# Exploring substitutions in a minibinder against Gp157

The target, Gp157: MNVKCIRFLSAENIVADLVEETDDYITIRDAIVAMPIEDGSKVGFAPFAPLQDPNESELTIPKSMVMYITKVAPNLEEQYNSMFQRIVAPNKKIIV

The starting minibinder, 86 residues long: MREEVARVLARTPSSPDPAVTASRILRAVEEVLEMRGLSEEVDFILADPQTSRYYLILTVNKGEKYRFVIKERGGRLELLELERLN

In the starting model, the binder's first strand paired with the target's backbone at F45, through binder residues I45 and A47. Binder F44 and L46 rested on a hydrophobic surface that included target I32, F45, M83 and F84, while the binder's second helix lay near target M35, E38 and K42.

All structures and changes in binding described here were computed, not measured. Each variant was built on, and compared with, the best design so far: the incumbent.

## 1. L46→F and A47→M

With L46→F and A47→M in the first strand, predicted affinity increased greatly. F46 kept the leucine's contacts and added target P47 and M83. M47 preserved the backbone pairing while reaching target M35, I37 and G44, and binder S23 and R27 gained polar bonds to target E38. Fuller coverage of the hydrophobic surface probably helped, though the credit cannot be divided. This became the incumbent.

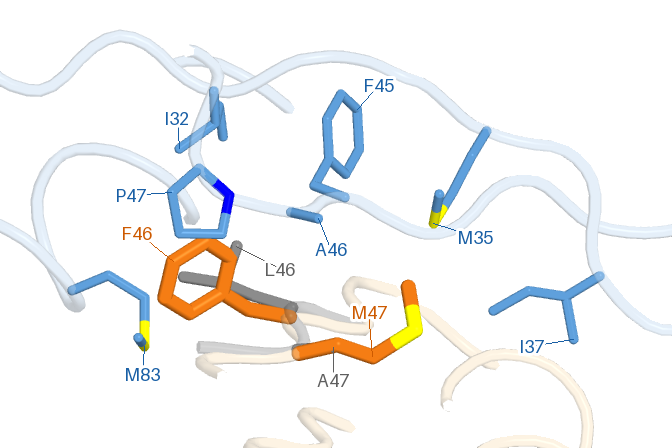
L46→F and A47→M near target I32, M35, F45 and P47, with old side chains gray, new ones orange and target residues blue. Dashes in these pictures mark polar contacts in a single prediction; the text counts only contacts that most of the models share.

## 2. L26→I, R27→Y and R67→E

The variant carrying L26→I, R27→Y and R67→E ranked far lower. In the second helix, I26 still touched target K42, but Y27 replaced the salt bridge to target E38 with a hydrogen bond and packing. In the third strand, E67 lost the hydrogen bond to target S82's backbone. The pose also shifted, pulling binder F44 off target I32 and L76.

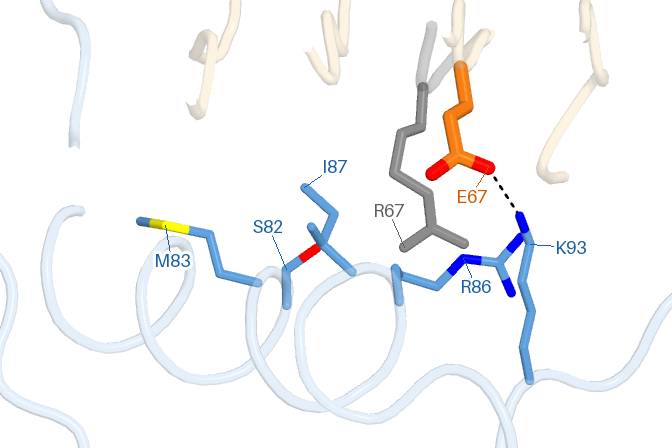
R67→E beside target S82, R86 and I87.

## 3. L26→D and F46→K

L26→D and F46→K were computed to be strongly unfavorable, and no reliable pose emerged. Both put charges where nonpolar side chains had packed. Burying a lysine against target I32, F45 and F84 is one plausible cost.

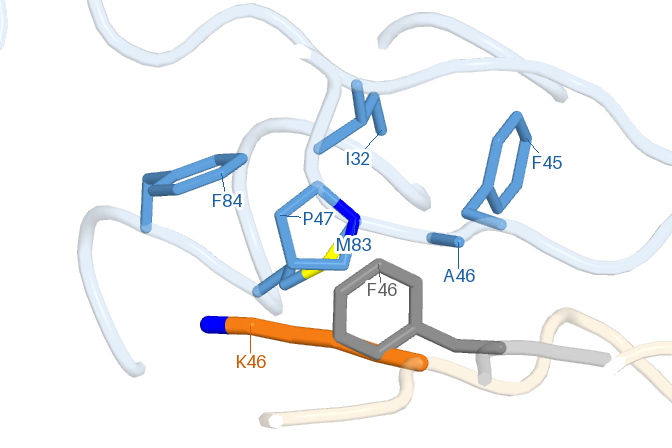
F46→K among target I32, F45, M83 and F84.

## 4. S23→K and Q50→L

Predicted affinity fell sharply with S23→K in the second helix and Q50→L in a loop. K23 touched target E38 without forming a salt bridge, and the serine's hydrogen bond was gone. L50 still met target P50, but its side chain could not replace the glutamine's hydrogen bonds to the backbone of target P50 and Q52.

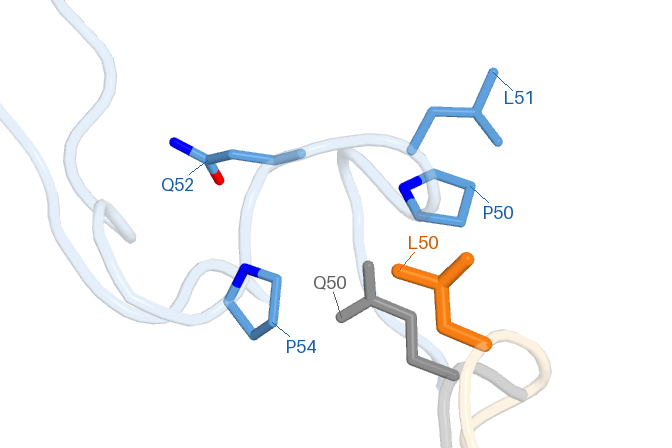
Q50→L next to target P50, L51 and Q52.

## 5. D43→F and R67→Y

D43→F in the first strand, paired with R67→Y, had a positive predicted effect. F43 gave up the aspartate's contact with target Q79 to lie against target K42, while Y67 traded the hydrogen bond to target S82 for packing on target R86. Aromatic rings may suit the long, partly nonpolar side chains of lysine and arginine. Binder E30 also gained a salt bridge to target K42. Both substitutions were carried forward.

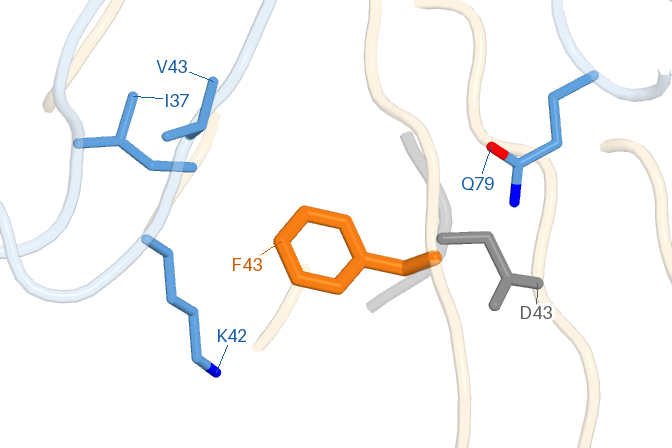
D43→F near target I37, K42 and Q79.

## 6. I45→V and F46→W

Combining I45→V and F46→W was expected to hurt badly, and the binder had no dependable placement. Valine can make the same backbone hydrogen bonds as isoleucine, so crowding by the larger tryptophan is a possible cause, although neither change was tested alone.

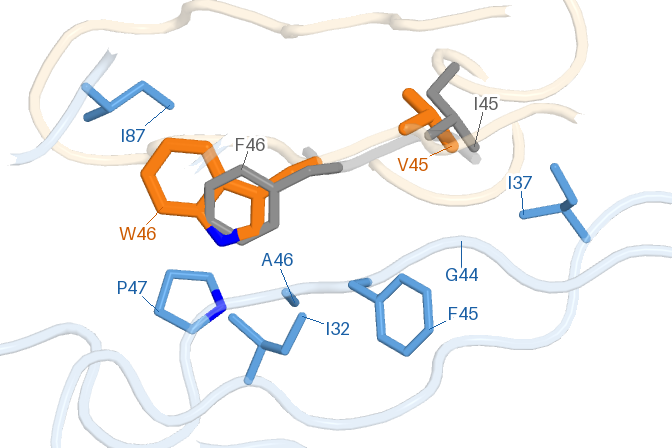
F46→W and I45→V facing target I32, I37, F45 and P47.

## 7. K65→E and E81→S

K65→E in the third strand and E81→S in the fourth ranked lower. The charge reversal removed a salt bridge to target E78, and S81 lost the glutamate's contact with target N91. Binder M47 also lost much of its packing, so the cost may not have been purely local.

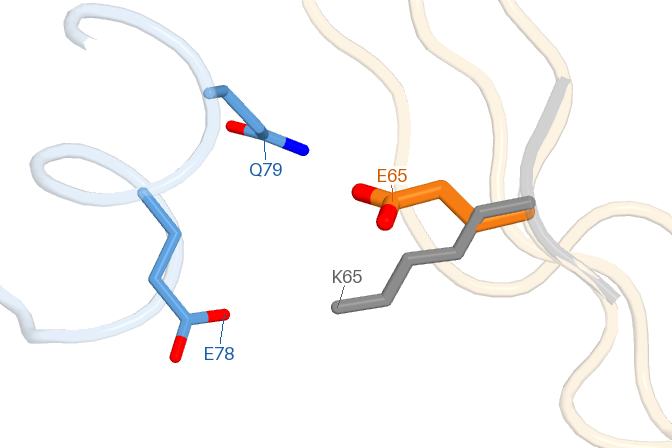
K65→E beside target E78 and Q79.

## 8. F46→M and E81→K

The predicted effect of F46→M with E81→K was strongly negative. Of the phenylalanine's partners, M46 retained only target F45, and K81 found no stable partner. A flexible methionine seemed unable to cover the surface as the ring had.

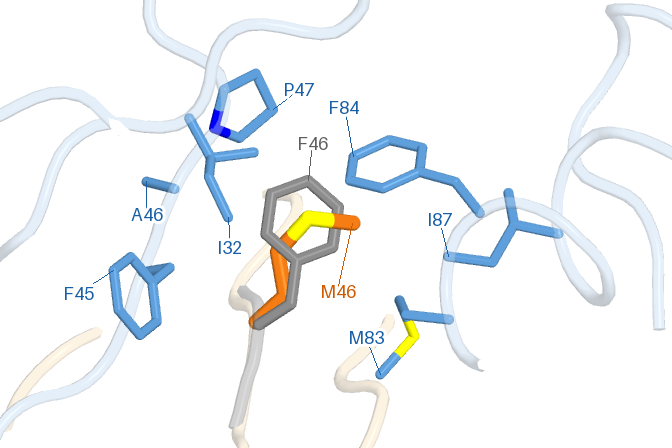
F46→M among target I32, F45, P47 and M83.

## 9. A22→M and M47→A

A22→M in the second helix, together with M47→A, greatly decreased predicted affinity. M22 took over the packing on target M35, I37 and G44, while A47 kept only the backbone pairing. Binder F43 moved from target K42 to Q79. With the same patch still covered, the contacts do not readily explain so large a drop.

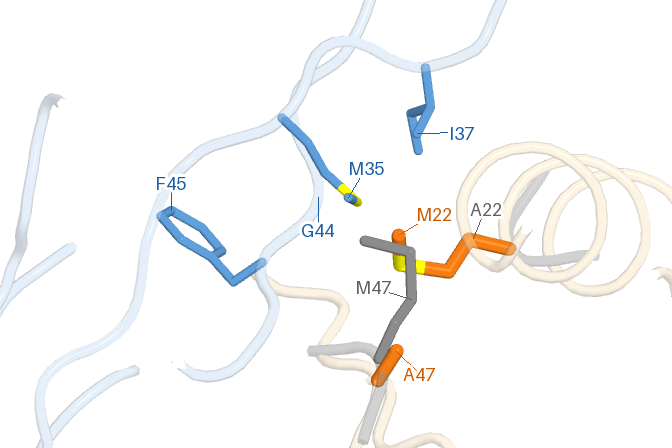
M47→A and A22→M around target M35, I37 and G44.

## 10. I45→Y and E81→M

I45→Y plus E81→M ranked far below the incumbent, and the model gave no trustworthy pose. A bulky tyrosine might disturb the strand pairing at target F45, but the loss of binder E81's contact could also have mattered.

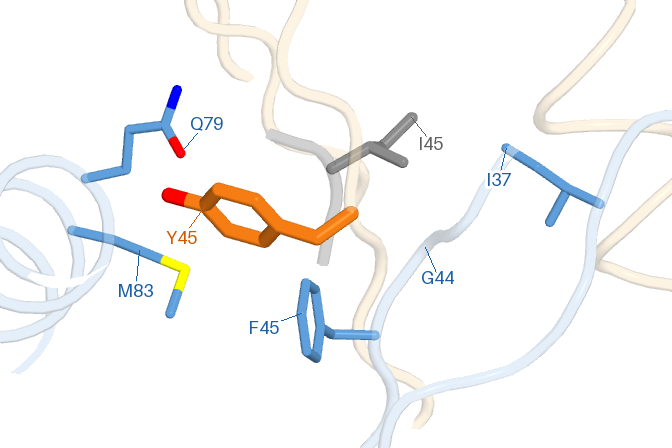
I45→Y near target I37, G44 and F45, with the variant laid onto the incumbent's pose.

## 11. A19→L and F43→R

A19→L in the second helix and F43→R were computed to be highly unfavorable. The complex had no convincing arrangement. Arginine would bring a positive charge beside target K42, and leucine would add bulk where alanine had just grazed target P36 and I37.

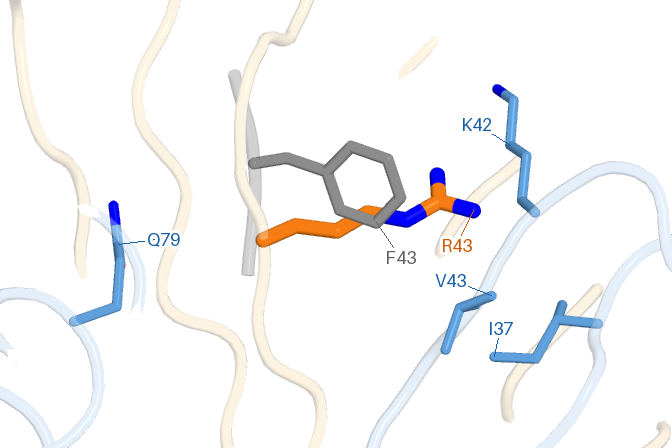
F43→R near target I37, K42 and V43.

## 12. A19→I and K65→Y

With A19→I and K65→Y, predicted affinity dropped steeply, again without a reliable pose. Tyrosine cannot form the salt bridge to target E78. Alongside the previous variant, this also suggests limited room at binder position 19.

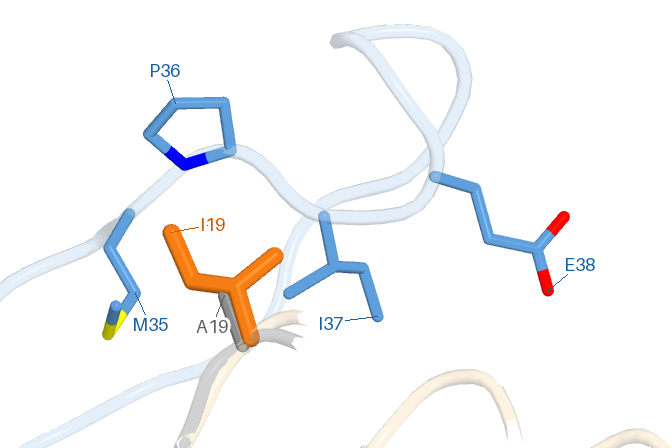
A19→I near target M35, P36 and I37, with the variant superposed on the incumbent's pose.

## 13. V42→D, M47→A and Q50→R

The combination of V42→D, M47→A and Q50→R ranked higher. At the start of the first strand, D42 hydrogen-bonded to target N75 and Q79, polar residues that valine had hardly reached. R50 gave up a hydrogen bond but packed on target P47 as well as P50.

A47 kept the backbone pairing and touched target M35, while binder P18 and A19 returned to M35 and binder F43 reached target I37. These neighbors may have made the methionine dispensable. All three substitutions entered the incumbent.

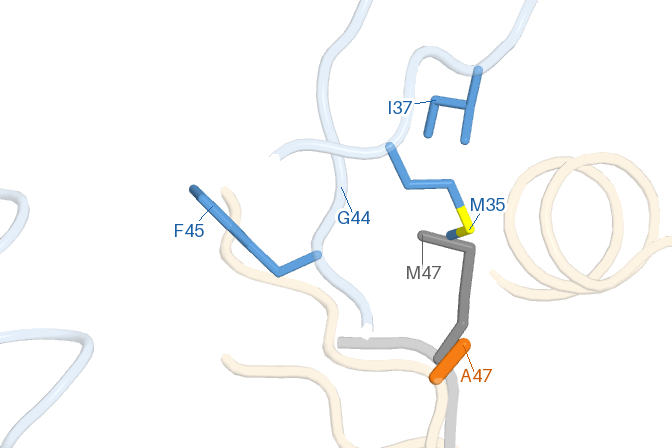
M47→A beside target M35, I37, G44 and F45.

## 14. S23→H and F43→M

S23→H and F43→M were expected to hurt considerably. H23 touched target I37 and E38 but lacked the serine's hydrogen bond. M43 held on to target K42 while losing I37 and V43, suggesting that the ring spanned this patch better.

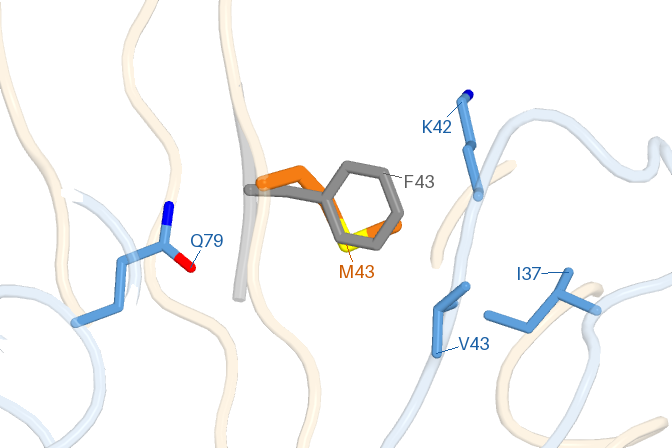
F43→M against target I37, K42 and V43.

## 15. S23→Y and L85→Q

Predicted affinity decreased with S23→Y and L85→Q. Despite its hydroxyl, Y23 only packed on target E38, perhaps because it was too long to hydrogen-bond there. Near the binder's C-terminus, Q85 largely lost the leucine's contact with target R86. The salt bridge from binder E30 to target K42 also disappeared.

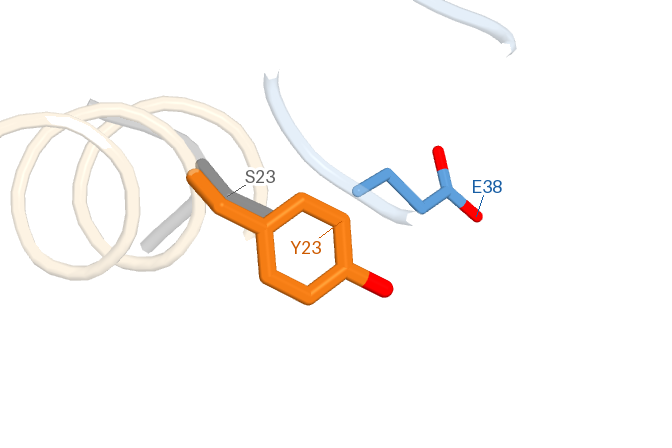
S23→Y next to target E38.

## 16. R27→K, F43→Q and F46→W

R27→K, F43→Q and F46→W together had a large negative predicted effect. K27 kept the charge but not the salt bridge to target E38, possibly for lack of reach. Q43 exchanged the ring's packing for a hydrogen bond to target V43's backbone. W46 retained most of the phenylalanine's partners but lost target P47, so its extra size brought no new ones.

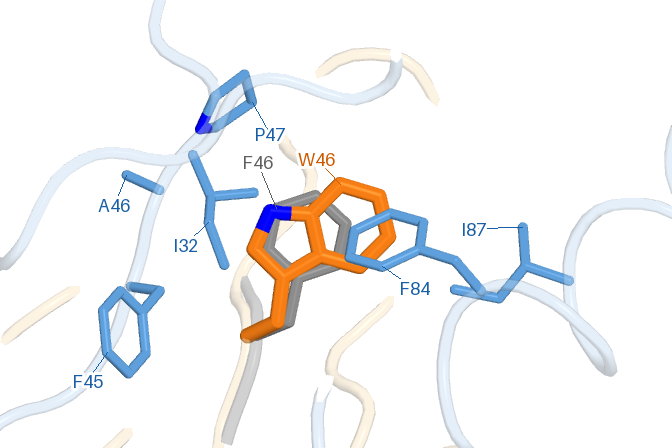
F46→W among target I32, F45, P47, F84 and I87.

## 17. R27→P, I45→S and Y55→W

The variant with R27→P, I45→S and Y55→W ranked much lower. P27 lost the salt bridge to target E38 and may have distorted its helix. S45 kept the backbone pairing, although serine favors strands less than isoleucine does. In the second strand, W55 met target M83 and I87 just as tyrosine had.

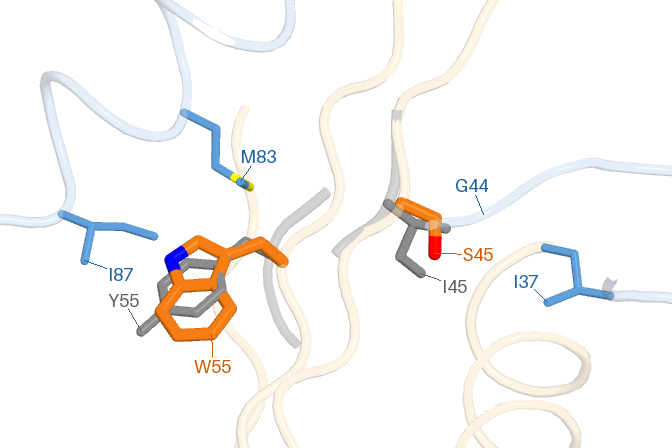
Y55→W and I45→S with target I37, G44, M83 and I87.

## 18. V20→K, I45→F and R50→Y

V20→K, I45→F and R50→Y were computed to be unfavorable. Position 20, in the second helix, had no lasting target contact with either side chain, and binder F45 maintained the strand pairing. Y50 left target P47 and P50 for L51, and binder P49 also lost target P47. A looser hold on these prolines may have contributed.

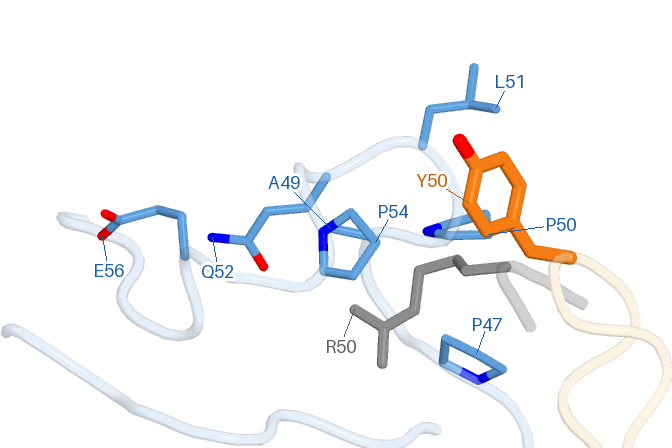
R50→Y near target P47, P50 and L51.

## What Gp157 wants from a binder

Variant 13 was the best design overall and ranked far above the start, with a confidently predicted interface. It carried V42→D, D43→F, L46→F, Q50→R and R67→Y, with position 47 back at alanine.

Its sequence: MREEVARVLARTPSSPDPAVTASRILRAVEEVLEMRGLSEEDFFIFADPRTSRYYLILTVNKGEKYYFVIKERGGRLELLELERLN

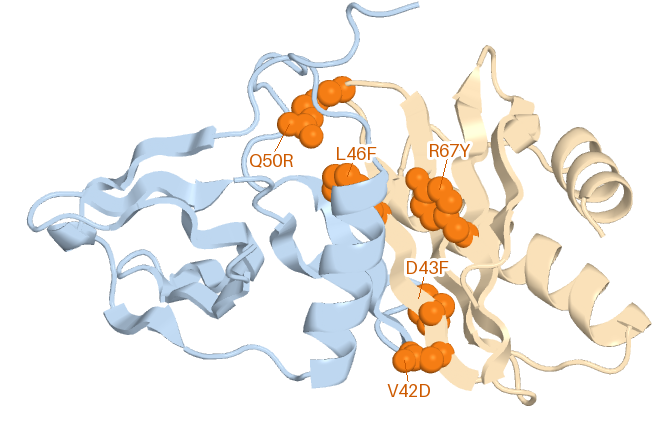
The final complex, with the target pale blue, the binder pale orange and side chains that differ from the start shown as orange spheres.

Substitutions always came in groups, so preferences at single positions are inferences. The predictions favor a binder strand that pairs with target F45 through positions 45 and 47, with isoleucine at 45 and either alanine or methionine at 47, depending on the surroundings. Phenylalanines at binder 44 and 46 cover the hydrophobic surface around target I32 and F45, and another at 43 spans target I37, K42 and V43. Binder Y55 and I57 extend the packing over target M83, Y67 and L85 lie on target R86, and R50 rests on target P47 and P50.

Around that core, the predictions favor matched polar partners: binder S23 and R27 for target E38, E30 for target K42, D42 for target N75 and Q79, and K65 for target E78. They argue against replacing binder F43, I45 or F46, enlarging A19 or S23, and giving up the salt bridges made by R27 and K65.